# A minibinder for an ArsR-type helix-turn-helix protein

We begin with a helical minibinder of 65 residues, modelled against a bacterial HTH arsR-type domain-containing protein. The structures are computed, as is the direction of every change in binding, and no measurement has confirmed them.

Here is the target: MIVLSNDCFIKGVATIKNKEMLHDHGQDLSYVLKCMPDVQFFLDGAAVFQQLCDGSRLRILWLLCHCEECGHNISAALGMSPASVSHHLKTLKLHELIKSRRVGKEVYYSLADSEKARLVHQMVDDFFKMSCPLKGL

And here is the starting binder: GPGLSAEEYVDANIALLSLDEQEAILEAVEDPDLRRRALRAFRDFAREMGDEPTEDDRALWRRFQ

In silico complex, binder last:
């Protein structure tokens, strides 16, 4: 019964809050909002999309969607400094978009096995597909 | 280039350094404190990347403990 205290009324008002301040435009906005993910899901998604918002990092992602390579070859192939490549690889790994493995004395990078990485791969392929030389082979 | 400490060079290039390059850095650094910090950076990066150290990794790192 302590649940019905003054704190409960304040919580109840906050829960009932906002009083359905939706305009009725003939669409079922209330139903759509019931299906809406939590705010944290959007923040997590935005962090992933941010990885696509750097041209140099996007070039590295494109390469790693289609092959596995060591950092030196990534640097040489893309004409990017070793430090820039190292920075971007660390950032991509932090966001679980790429993975690494040691093969002999080298470290190789490739796209991660995560769902996030799979969606990024699909997005990259669709976005740049106009000139894919390997399509249809 | 000239003017970078071993620690600064390692930090800037860590994701590209092969084991041979790690060895070259550890052999070239004369200051024991700098060597220990470089070694720690190599181990910490492997852990951060989630890679299990190979036998070659462990053998190199123990040589310079």

The binder's helix 1 lays Ile14, Ala15 and Leu16 against the target helix carrying Ser86. In helix 2, Leu19 and Asp20 hold the target's loop residue Lys105. From helix 3, Phe45 and Met49 reach the target's Lys90 and Lys93, while the binder's Asp51, Thr54 and Asp57 meet a target strand at Ser100 and Arg102.

At each step we make one or more replacements in the best design so far, which we call the parent, and compare the two.

## Helix 1 and the start of helix 2

We start with N13Y. The binder's Asn13 only grazes the target's Pro82, Ala83 and Ser86. The calculation has no real preference, so the parent stays. The tyrosine does pack against Pro82 and Ala83, and elsewhere the binder's Asp51 gains a salt bridge to Lys93 while Met49 leaves Tyr109. Extra contact need not bring a predicted gain.

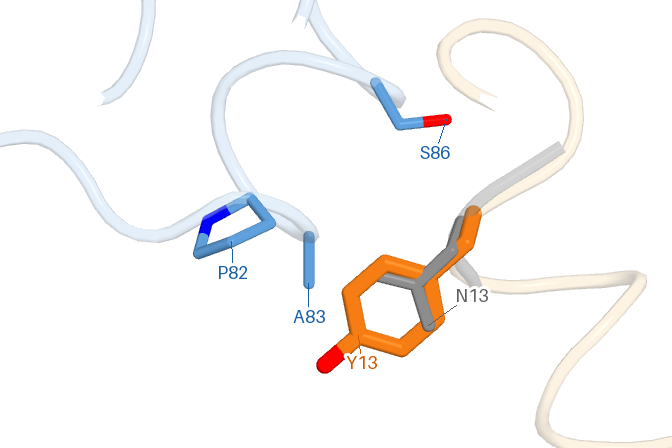
N13Y beside the target's Pro82, Ala83 and Ser86, with the old side chain in gray, the new one in orange and target residues in blue. The close-ups each come from a single predicted structure, whose polar contacts are dashed; the discussion ignores those that don't recur across predictions.

D11E lengthens an acidic side chain that just brushes the target's Lys90. Predicted binding is essentially unchanged, and we keep the aspartate. Glutamate also only brushes the lysine, so its longer reach appears to go unused.

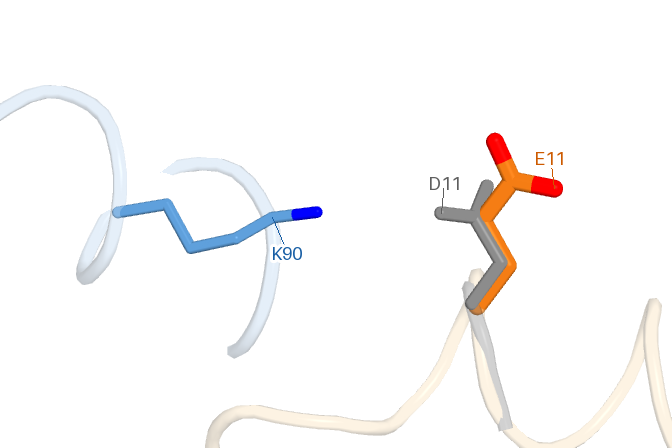
D11E near the target's Lys90.

Now we make the same exchange in helix 2, D20E, where Asp20 packs against the target's Lys105 and forms a salt bridge with it. This one is disfavored by the calculation, and we drop it. The variant cannot be placed reliably on the target. Since the charge is preserved, the extra length may spoil the geometry of the pair.

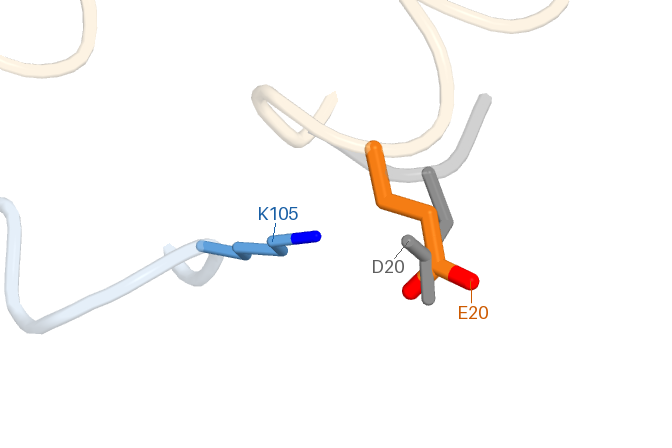
D20E with the target's Lys105.

Back in helix 1 comes I14L. Ile14 rests on the target's Lys90, and its backbone hydrogen-bonds to Ser86. The variant is expected to bind about as well as the parent, which remains. Leucine keeps the backbone bond but gives up Lys90, which the binder's Glu48 and Met49 now engage; Met49 also trades Tyr109 for Leu94. These shifts may roughly cancel.

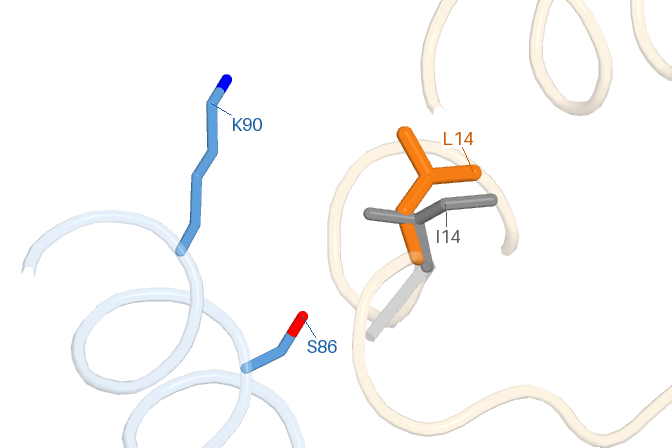
I14L beside the target's Ser86 and Lys90.

D20A removes the carboxylate that pairs with the target's Lys105. We expect a weaker binder, and Asp20 stays. Again there is no dependable model of the complex. Taken with the glutamate result, this suggests that both the charge and the short reach of aspartate matter here.

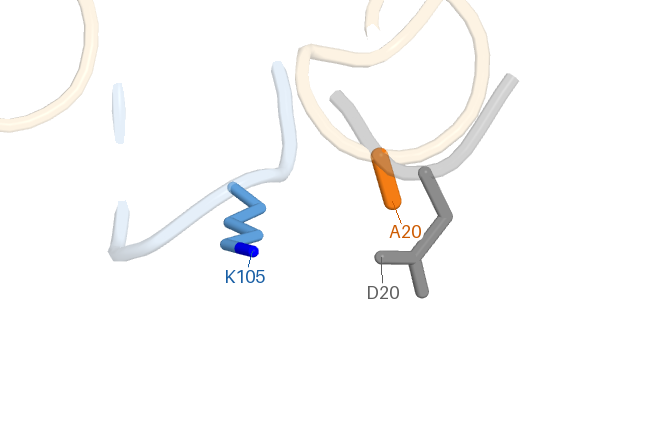
D20A with the target's Lys105.

## Across the helical and strand contacts

The next step combines A15S, L16H and M49Y. Ala15 nestles against the target's Ser86 and Leu89, with backbone hydrogen bonds to Ser86 and Tyr109. Leu16 sits on Gly71, Pro82, Val85 and Ser86, and Met49 lies against Lys93 and Tyr109, its backbone bonded to Lys93. The combination is strongly disfavored by the calculation and is discarded. No trustworthy pose emerges. Polar groups may be unwelcome in the snug helix 1 contact, but we cannot single out one replacement.

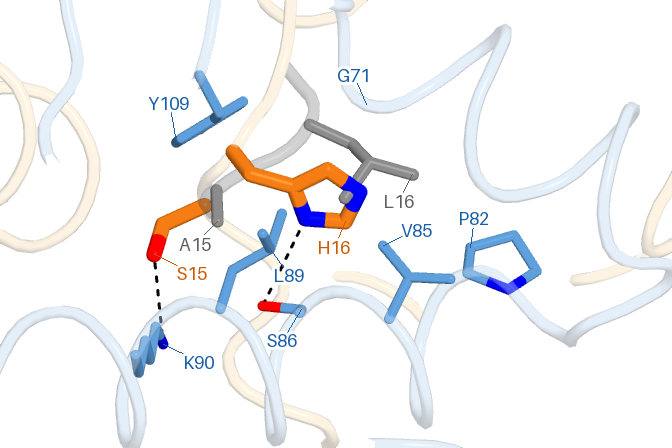
L16H and A15S among the target's Gly71, Pro82, Val85, Ser86, Leu89, Lys90 and Tyr109.

Consider Q22E, F45M and D57K together. Gln22 lies at the fringe of the target's Arg102, Phe45 packs on Lys90, and Asp57 makes a salt bridge to Arg102. A much weaker binder is expected, so the parent stands. The placement is too uncertain to give us contacts. Putting lysine opposite an arginine is a plausible cause, though losing the aromatic ring could also contribute.

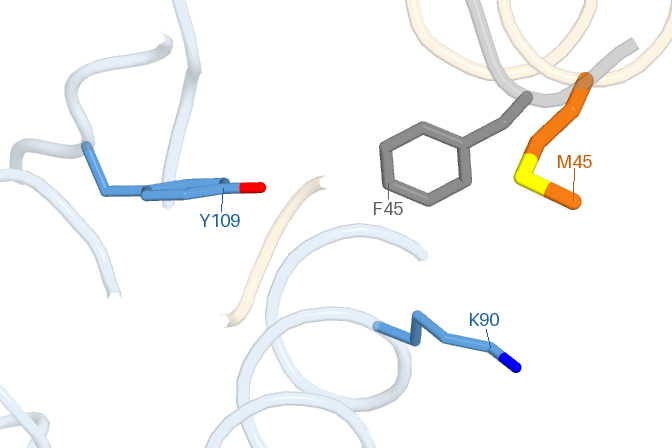
F45M near the target's Lys90 and Tyr109, with the variant laid onto the parent's pose.

In the loop after helix 3 we try D51E, where Asp51 hydrogen-bonds to the target's Ser100. The calculation treats the two designs about equally, and we stay with the parent. Glutamate keeps that bond and adds a salt bridge to Arg102, while the binder's Met49 loses Tyr109. Either acid seems to fit here.

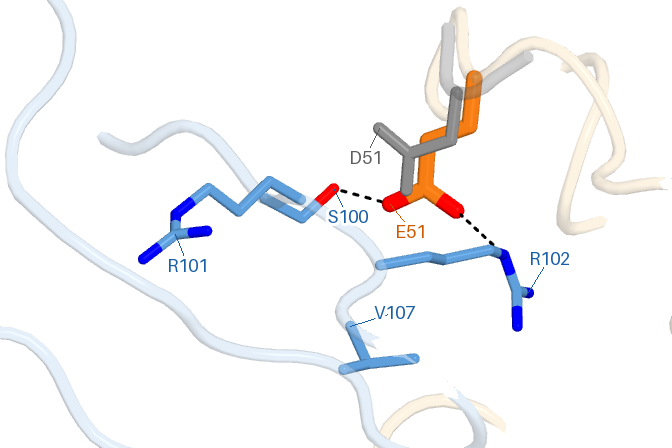
D51E by the target's Ser100, Arg101, Arg102 and Val107.

Then come I14N, A15Q and L19F. Ile14 and Ala15 provide the backbone bonds to the target's Ser86 and pack against Lys90 and Leu89, respectively. Leu19 rests on Lys105 and pairs with it backbone to backbone. The calculation disfavors this set by a wide margin, and we leave it behind. It yields no reliable pose. Larger side chains at 15 and 19 might keep the backbone from coming close enough, although the three effects cannot be separated.

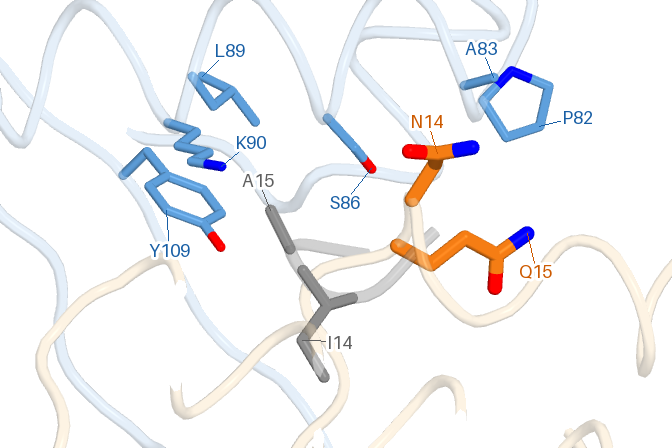
A15Q and I14N near the target's Pro82, Ala83, Ser86, Leu89, Lys90 and Tyr109.

F45V, D51H and D57E alter the binder's contacts with the target's Lys90, Ser100 and Arg102, in that order. This variant is expected to be a far weaker binder, and the parent is unchanged. We get no convincing complex to inspect. A smaller side chain at 45, a lost charge at 51 and a longer acid at 57 are all possible causes.

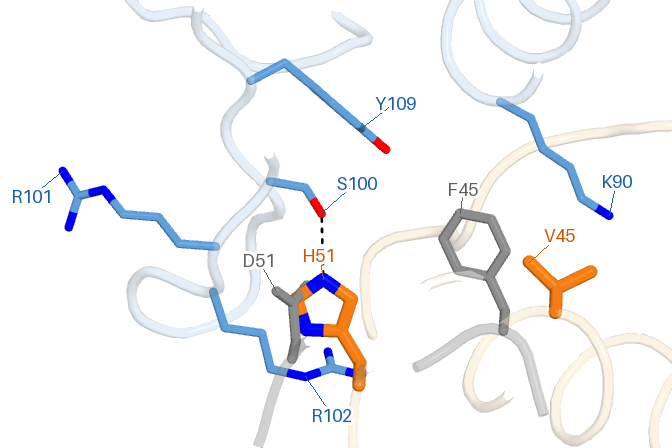
D51H and F45V with the target's Lys90, Ser100, Arg101, Arg102 and Tyr109.

## Helix 3 and the adjoining loop

F45Y adds a hydroxyl to the ring that lies against the target's Lys90. It is favored by the calculation and becomes the parent. Tyrosine keeps that packing, while its surroundings shift. The binder's Glu21 reaches His72, Met49 reaches Leu94, and Asp51 forms a salt bridge with Lys93. Meanwhile Ile14 leaves Lys90, and Met49 loses Tyr109 and its backbone bond to Lys93. The hydroxyl shows no bond to the target, so the gain may come from this resettling.

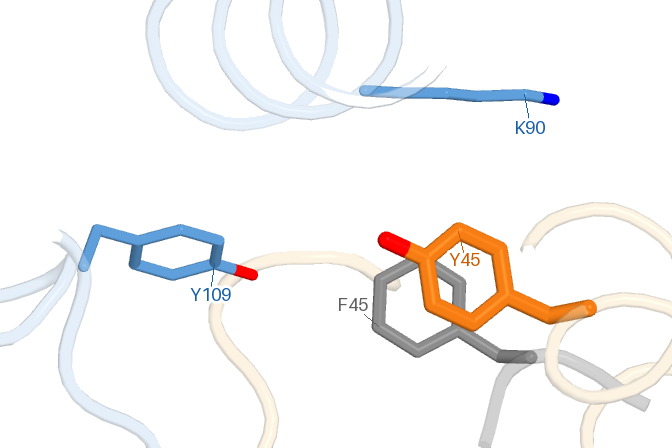
F45Y beside the target's Lys90 and Tyr109.

Next we take L16F, M49F and G50M. In this parent, Leu16 covers the target's Gly71, His72, Pro82, Val85 and Ser86, Met49 touches Lys90, Lys93 and Leu94, and Gly50 has no lasting contact. We expect a weaker binder and keep none of the three. Phe49 makes backbone bonds to Lys93 and Ser100, and Met50 reaches Arg102, but Phe16 loses Val85 and Ser86, and the Asp51 salt bridge goes too. Perhaps the ring at 16 sits less deeply than leucine, though this step does not isolate it.

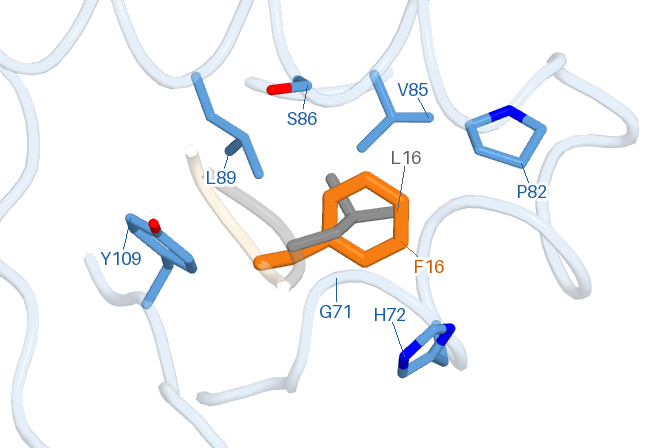
L16F among the target's Gly71, His72, Pro82, Val85, Ser86, Leu89 and Tyr109.

G50L changes that glycine alone, at a position with no steady hold on the target. The result is expected to be a stronger binder, and we carry it forward. Leucine packs against the target's Ser100, Arg101, Arg102 and Val107, probably covering strand surface that glycine leaves bare. The binder's Ile14 returns to Lys90 and Leu19 reaches Arg102. Tyr45 exchanges Lys90 for a hydrogen bond to Tyr109, and Asp51 lets go of Lys93.

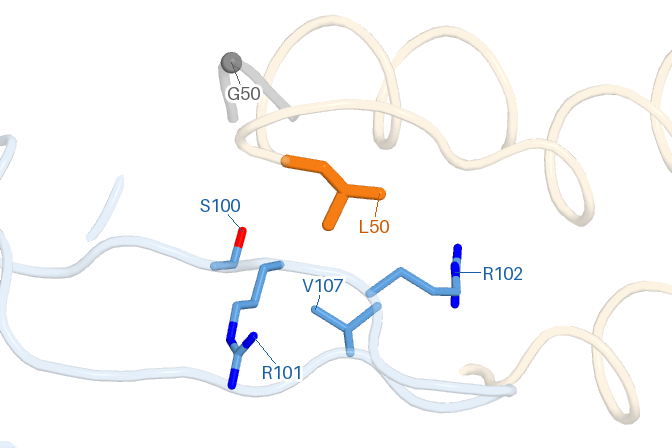
G50L against the target's Ser100, Arg101, Arg102 and Val107, with the old binder laid onto the new pose.

## The periphery and helix 3

V29T puts a hydroxyl in place of a methyl group in a binder loop that makes no sustained contact with the target. The calculation strongly disfavors it, so valine stays. Threonine makes no steady contact either, and the only loss is between the binder's Leu16 and the target's His72. That hardly explains so large an effect; valine may support the binder's own fold.

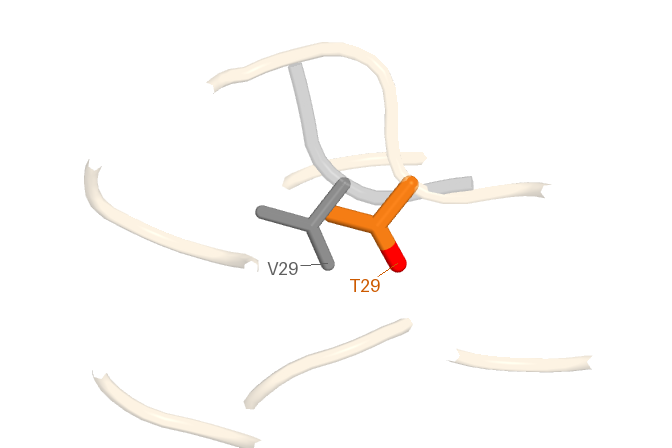
V29T, with no target residue close enough to be drawn.

P2S lies near the binder's N terminus, where proline has no regular partner on the target. It is neither favored nor disfavored by the calculation, and the parent is retained. Serine also stays clear of the interface, which probably accounts for the indifference.

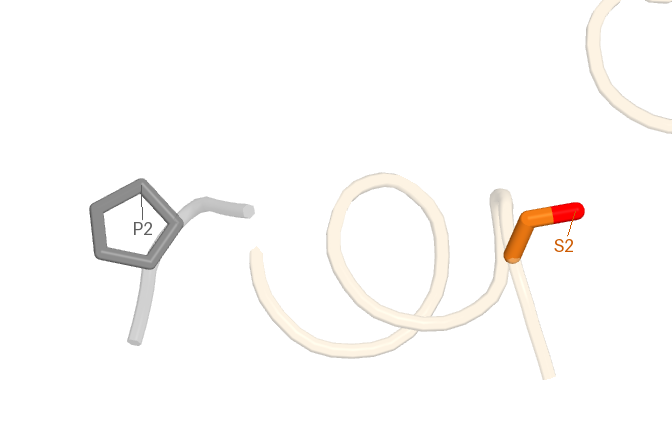
P2S, with the old binder laid onto the new pose and no target residue close enough to be drawn.

Within helix 3 we combine A38V, Y45F and R47E. Tyr45 hydrogen-bonds to the target's Tyr109, while Ala38 and Arg47 have no stable target contacts. The set is favored by the calculation, and all three are adopted. The restored Phe45 now packs on Val107, the binder's Thr54 leaves Arg102, and Val38 and Glu47 make no steady contact. Added negative charge may suit this basic surface, or Leu50 may have changed which ring fits best, but no single replacement can take the credit.

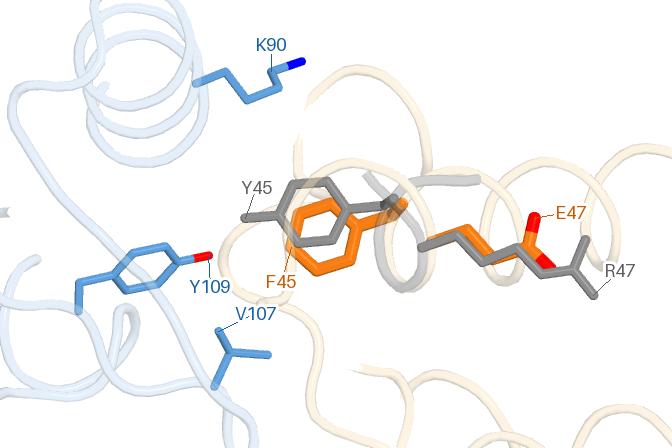
Y45F and R47E with the target's Lys90, Val107 and Tyr109.

## What the target wants

That design is the best overall. It differs from the start by A38V, R47E and G50L, has a confidently modelled interface, and is expected to be a much stronger binder.

Its sequence is: GPGLSAEEYVDANIALLSLDEQEAILEAVEDPDLRRRVLRAFRDFAEEMLDEPTEDDRALWRRFQ

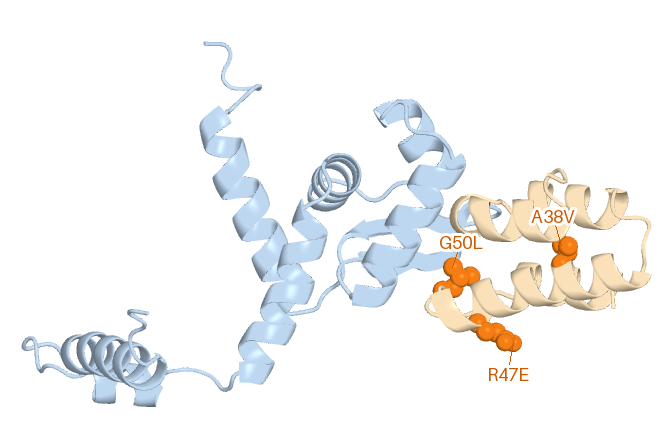
The whole final complex, with the target in pale blue, the binder in pale orange and side chains that differ from the start as orange spheres.

On the target's helical face, the predictions favor keeping a small Ala15 and an aliphatic Leu16, with the backbone of helix 1 bonded to Ser86. Isoleucine or leucine serves at binder position 14. At the target's Lys105, they favor Leu19 for packing and backbone pairing, and specifically aspartate at 20.

Along the target's strands, they favor leucine at binder position 50, with Met49 and Asp51 bonding through their backbones to Ser100, and Asp57 paired with Arg102. Position 45 does best with an aromatic ring, and the choice between phenylalanine and tyrosine may depend on the rest of the design.

The predictions argue against lengthening or neutralizing Asp20, and against threonine at 29, even though it lies outside the interface. They also caution against bulky or polar residues at 15 and 16, a nonaromatic residue at 45 and a positive charge at 57, although those were tested only in combinations.